The target is a cytosolic fatty-acid binding domain protein from Podoplea: MIAMLSSKMIVKAQCKDNLESSGRHETRRMAEFHGSWKYVSADNFDNYLKEIGVNVVLRKLAVLASPTVIFGIENESENQANPTWFMRTETAVKNAIARFKLNETFKETTIDDRKVDSEFSIEKEALIQRQKDAKGQVSVIKRELAENGTIMHVTITVNRVVSTALFKKIYK

The starting design is a 75-residue minibinder: MKKITKKEFREIIEEVIEAVKEKAEKNGIDPSEQIRPLEKQRKQVDKVEEKGDVSEEQKIELLKVLLEIAKFINQ

Folding the sequences together gives this model.
Amino acid sequence: MIAMLSSKMIVKAQCKDNLESSGRHETRRMAEFHGSWKYVSADNFDNYLKEIGVNVVLRKLAVLASPTVIFGIENESENQANPTWFMRTETAVKNAIARFKLNETFKETTIDDRKVDSEFSIEKEALIQRQKDAKGQVSVIKRELAENGTIMHVTITVNRVVSTALFKKIYK
Amino acid sequence: MKKITKKEFREIIEEVIEAVKEKAEKNGIDPSEQIRPLEKQRKQVDKVEEKGDVSEEQKIELLKVLLEIAKFINQ
């Protein structure tokens, strides 16, 4: 057990926190993604879109869209250990929203109108989203924070294709 | 958004026109209603200086046109 600090009260609090802490850690880490994130740049994004079957028109739209992604908490109601979060995607021409609980699969309609089974989890420090389409193809979207939480690096992997994107925190 | 050059804007329009024509031929339908707004955008961008950047308003108008055309392509 964690060595210590001299107080029995501190030791008891640490033990209790350890037994309850995995949900709180995930909630605390998810909260670090809270806020608005403006698209800056991407690499290999067109090839990712090709790999998942997005047509050329939607690919050109997606490349030009320059989205703002917003994470927040939807409901804190009723003392839930695993609250409902949202991810809103905003562009000049279309918006979309996903509502989710960590580690629970949900139906998502993406901003480009793909229907996927989606699931968010916290793995180490990263926010991982897995999107599975009707054919069973899985896209893994890894979001990592950098520069004291002012930069979000996005890595998307599907089959052998890897795309990256960079978002910068903005304050509205 | 990154600034987009006249050349890049025009290349996007031409590629989308080709995709619309291909989809329309496969389905045996007339693509004119989808192509007309793309041709209007092409005329508008041709007024931009050769090395100039496309305005934000022109980019937003193209995004609106692409969104409507995407519905046609997804059929």

The site centres on a target helix that exposes hydrophobic V56, V57, L58, L61 and L64 around a charged K60, with N55, S66, A92 and V93 in nearby loops. The binder lays helix 3 along this surface, while helix 1 meets it at target V56, K60 and L64.

All structures and binding effects here are predictions, and experiments might show otherwise. Each mutant is made from the current lead, initially the starting design, and compared with it. Edited positions always belong to the binder.

## Mutant 1: position 66

Changing L to Y at position 66 puts the mutant far behind in the prediction. The leucine, on helix 3, nestles against target V57, K60 and L61. With tyrosine, the binder cannot be placed reliably, so a poor fit for the large, polar-tipped ring is only an inference.

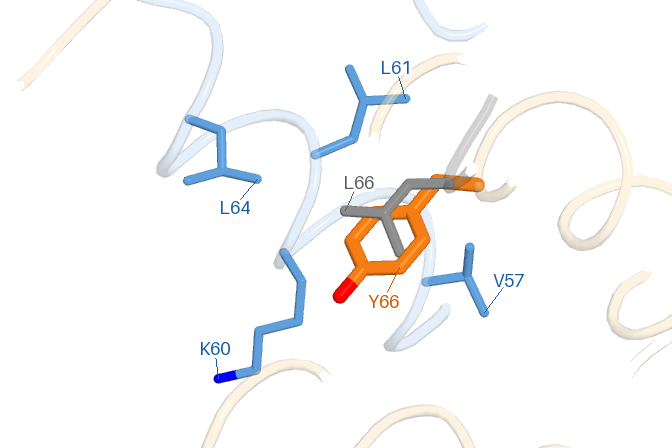
L to Y at position 66, with the old side chain in gray, the new one in orange and target V57, K60, L61 and L64 in blue. Throughout, dashed lines are the polar contacts of just the one model drawn; the text follows the consensus of the predictions, so the two can differ.

## Mutant 2: position 12

With I to L at position 12, the design comes out behind. Both side chains reach from helix 1 to target K60 and L64, so the contacts do not explain the loss. Isoleucine's branching may simply fit better.

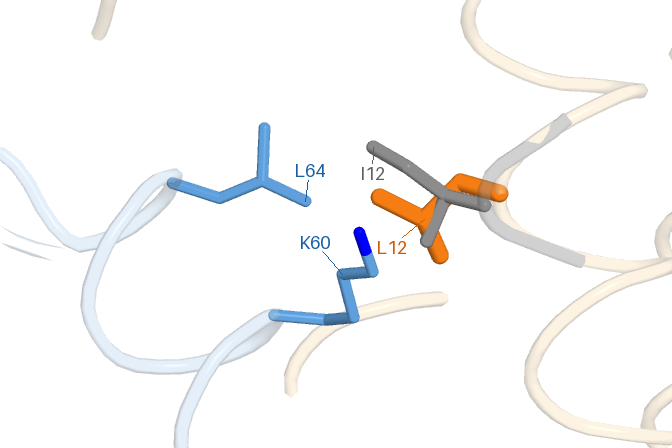
I to L at position 12, beside target K60 and L64.

## Mutant 3: position 66

L to F at position 66 falls behind in the prediction. Phenylalanine still touches target V57, K60 and L61, and binder I4 gains target L64. The penalty is milder than tyrosine's, but even a wholly nonpolar ring seems less suitable than leucine.

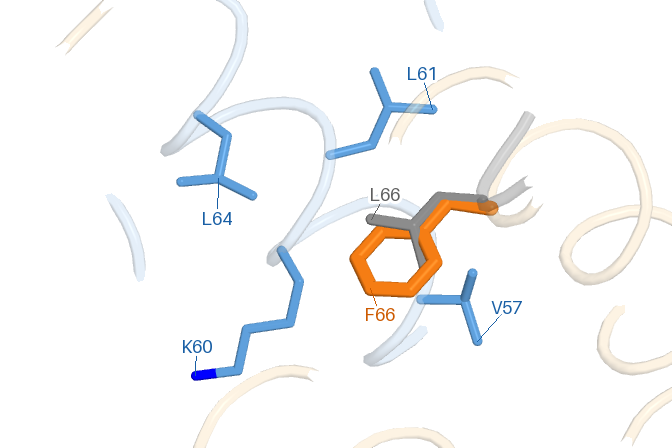
L to F at position 66, among target V57, K60, L61 and L64.

## Mutant 4: positions 1 and 74

Together, M to E at position 1 and N to S at position 74 come out ahead. In the binder's opening loop, methionine's contact with target S66 gives way to a salt bridge with target K38. Serine preserves the hydrogen bond to target N55, and binder K59 now touches target L64 and hydrogen-bonds to its backbone. The charge pair plausibly helps, though neither edit is tested alone. Both enter the current lead.

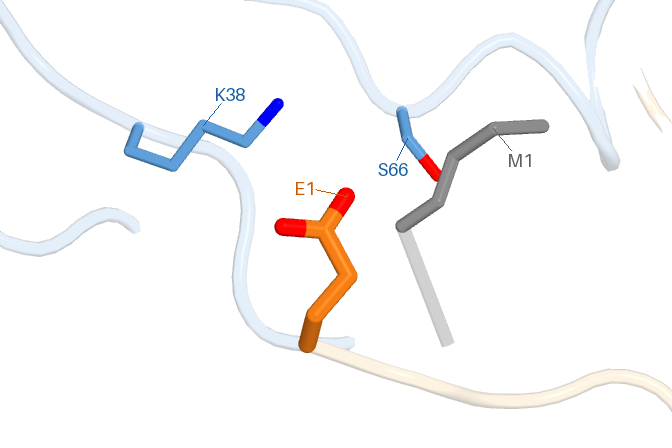
M to E at position 1, near target K38 and S66, with the old binder overlaid on the new pose.

## Mutant 5: positions 15, 60 and 70

Combining E to K at position 15, I to W at position 60 and A to Y at position 70 leaves the design far behind. Lysine replaces a salt bridge to target K60 with a like charge, while tryptophan stays on target A92. Tyrosine adds a hydrogen bond to target D113, but helix 3 loses some packing on target V57 and L61. Repulsion and bulk may both contribute.

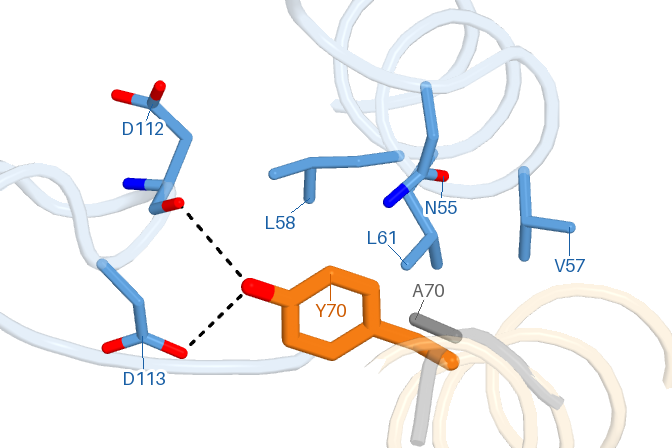
A to Y at position 70, with target N55, V57, L58, L61, D112 and D113.

## Mutant 6: position 12

The prediction places I to E at position 12 behind the current lead. Glutamate forms a salt bridge with target K60 but gives up target L64, as does the side chain of binder K59. The new charge pair apparently cannot repay the lost hydrophobic cover.

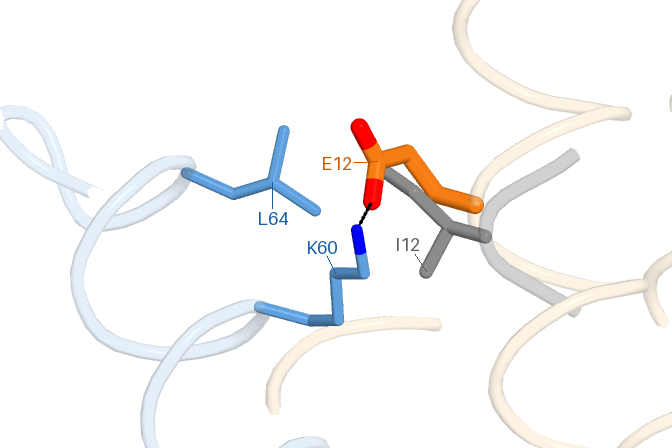
I to E at position 12, beside target K60 and L64.

## Mutant 7: position 70

A to R at position 70 comes out about level and is not kept. Arginine retains the contact with target L58 and forms a salt bridge with target D113, but also approaches the target's positive K94. Attraction and repulsion may roughly cancel.

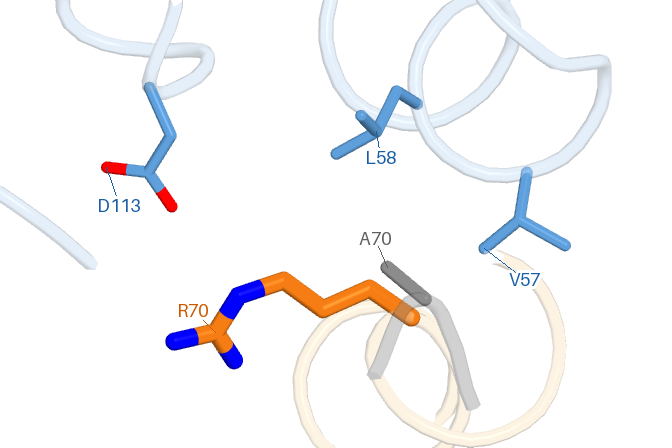
A to R at position 70, near target V57, L58 and D113.

## Mutant 8: positions 15, 66 and 73

A mutant with E to D at position 15, L to K at position 66 and I to M at position 73 lands far behind. Aspartate keeps the salt bridge to target K60 but loses V56, and methionine keeps target V57 but loses N55. Lysine lies against target L58 and L61, leaving V57 and K60. A charge in this hydrophobic patch is a likely cause, although the edits are not separated.

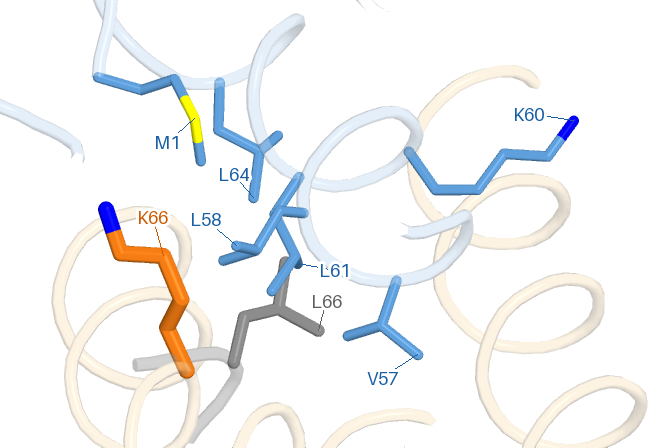
L to K at position 66, with target residues including V57, L58, K60, L61 and L64.

## Mutant 9: positions 15 and 70

E to N at position 15 with A to I at position 70 comes out far behind in the prediction. Neutral asparagine still touches target K60, but the salt bridge and the contact with target V56 disappear. Isoleucine reaches target V57 as well as L58. Either the missing charge or crowding at position 70 could outweigh that extra packing.

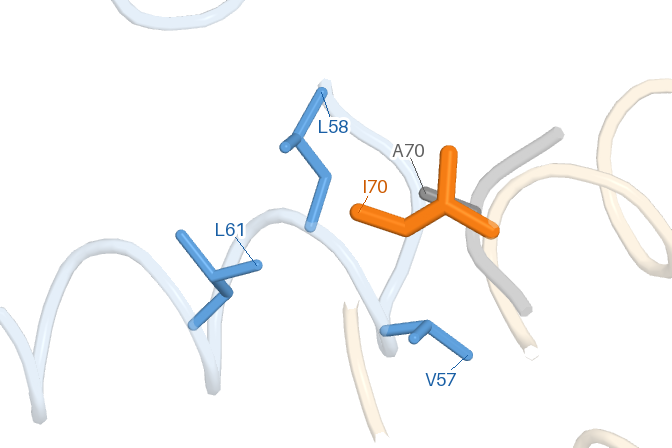
A to I at position 70, near target V57, L58 and L61.

## Mutant 10: position 63

L to M at position 63 moves the design ahead and joins the current lead. This helix 3 residue keeps target L61, L64 and V93 and now also reaches A65. Methionine's longer, flexible chain probably fits better between the target's helix and loop. Binder V16, A19 and L62 gain contacts too, though binder K59 loses its hydrogen bond.

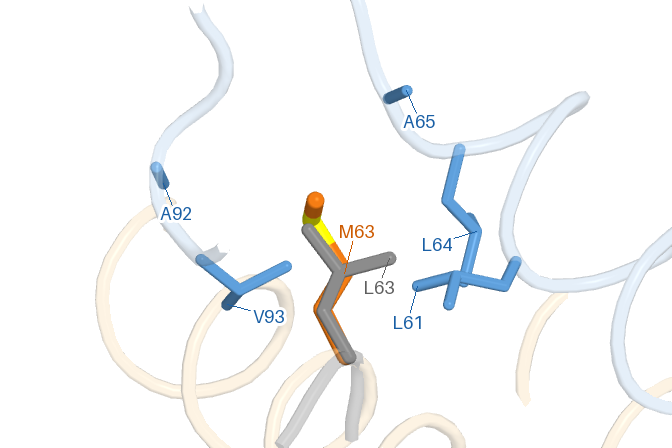
L to M at position 63, among target L61, L64, A65, A92 and V93.

## Mutant 11: positions 66 and 67

Pairing L to Y at position 66 with L to V at position 67 sends the design far behind. Tyrosine extends to target L64 while binder I12 loses that contact, suggesting that the ring displaces its neighbour. Valine touches target V93 in place of L61. The result agrees with the earlier aromatic edits at position 66, but valine may share the blame.

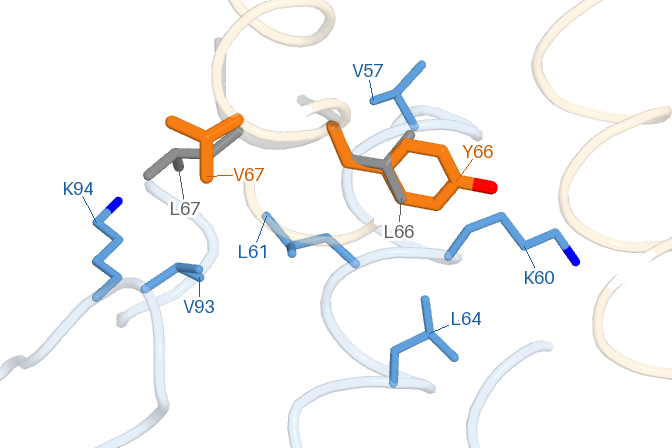
L to Y at position 66 and L to V at position 67, with target V57, K60, L61, L64, V93 and K94.

## Mutant 12: positions 16, 32 and 73

V to S at position 16, S to T at position 32 and I to V at position 73 finish roughly level, and none is kept. Serine leaves target K60 and only grazes V57, while position 32, on helix 2, has no lasting target contact. Valine meets target N55 as well as V57, and binder S74 regains a hydrogen bond to N55 that the current lead lacks. Helix 1 loses target V56, perhaps offsetting these gains.

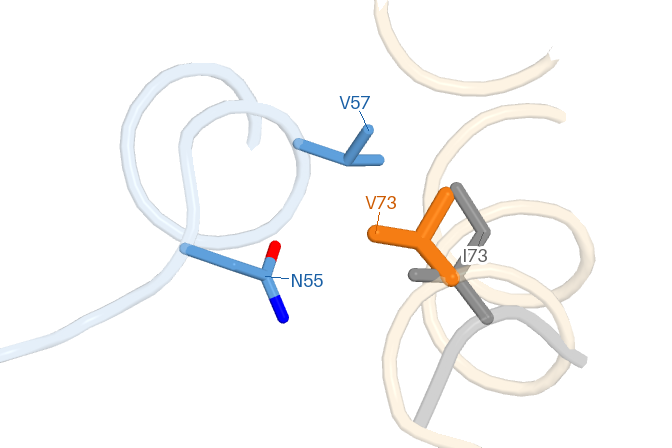
I to V at position 73, beside target N55 and V57.

## Mutant 13: position 63

The prediction puts M to Y at position 63 far behind. Tyrosine touches the same target residues as methionine, yet binder E15 and A19 lose target V56, and binder K59 loses target L64. A rigid ring may fit here only by unseating other parts of the interface.

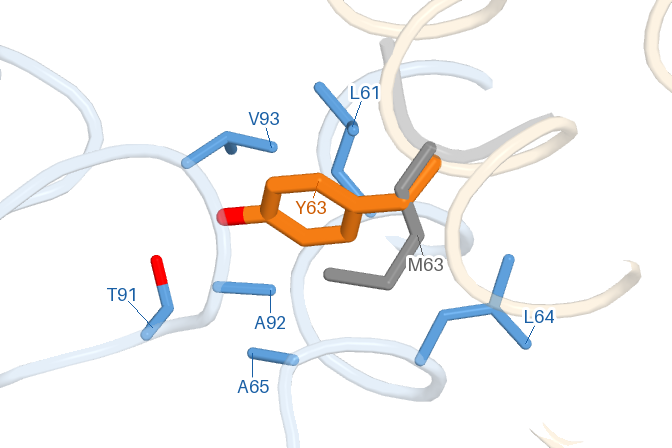
M to Y at position 63, among target L61, L64, A65, T91, A92 and V93.

## Mutant 14: positions 37, 70 and 73

With P to M at position 37, A to G at position 70 and I to V at position 73, the mutant comes out ahead and becomes the current lead. Glycine trades alanine's contact with target L58 for a backbone hydrogen bond to target N55. Valine also touches N55, and binder S74 hydrogen-bonds to it again. Smaller residues may let helix 3 settle closer. Position 37 has no lasting target contact, though removing proline could steady helix 2. No single edit can be credited.

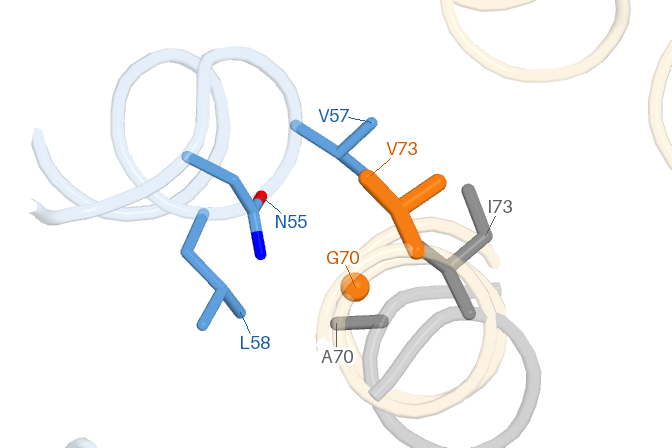
A to G at position 70 and I to V at position 73, near target N55, V57 and L58.

## Mutant 15: positions 37, 59 and 74

M to L at position 37, K to L at position 59 and S to N at position 74 come out about even and are not adopted. Position 37 stays off the interface, position 59 still rests on target L64, and asparagine hydrogen-bonds to target N55 as serine does. These preserved roles may explain the similar outcome.

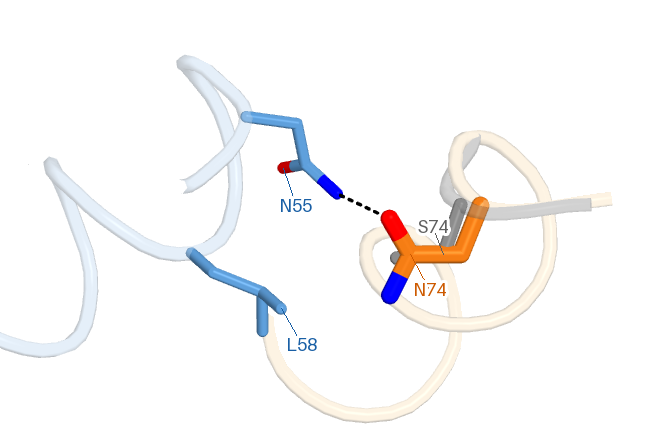
S to N at position 74, near target N55 and L58.

## Mutant 16: positions 1 and 16

E to D at position 1 plus V to L at position 16 falls far behind in the prediction. The shorter aspartate loses the salt bridge to target K38 and only brushes S66. Leucine stays on target V57, but binder I12 loses target K60 and L64, and binder E15 loses its packing against K60. The larger residue may lift helix 1 away, an effect that cannot be separated from the lost charge pair.

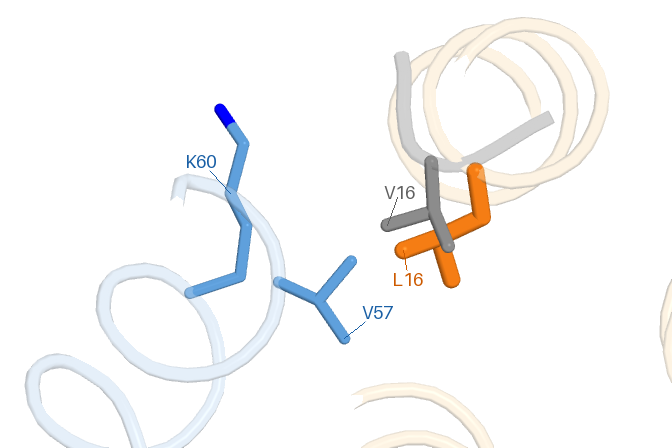
V to L at position 16, beside target V57 and K60.

## The resulting design

Mutant 14 is the best overall, far ahead of the start and with a confidently predicted interface. It carries E1, M37, M63, G70, V73 and S74.

Its sequence is: EKKITKKEFREIIEEVIEAVKEKAEKNGIDPSEQIRMLEKQRKQVDKVEEKGDVSEEQKIELMKVLLEIGKFVSQ

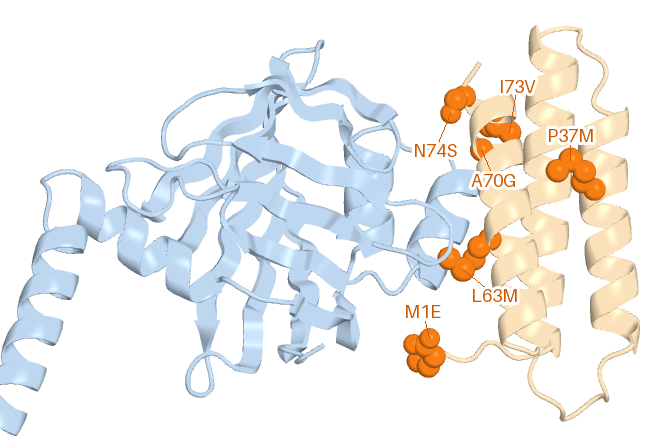
The final complex, with the target in pale blue, the binder in pale orange and side chains that differ from the start as orange spheres.

## What the target wants

The predictions favor an aliphatic centre on binder helix 3: methionine at position 63 against target L61, L64, A65 and V93, and leucine at position 66 against target V57, K60 and L61. Binder I60, L67 and I69 extend that surface. On helix 1, they favor isoleucine at position 12 to cover target L64.

Around this centre, the favored designs have glutamates at positions 1 and 15, paired with target K38 and K60 respectively. Near target N55, they combine small residues at positions 70 and 73 with a hydrogen-bonding side chain at 74. These preferences rest on combined edits and are less certain.

The predictions argue against aromatic rings at positions 63 and 66, and against trading hydrophobic contact for a salt bridge at position 12. More tentatively, they disfavor a charge at position 66, extra bulk at 16 and shortening or neutralizing the flanking glutamates.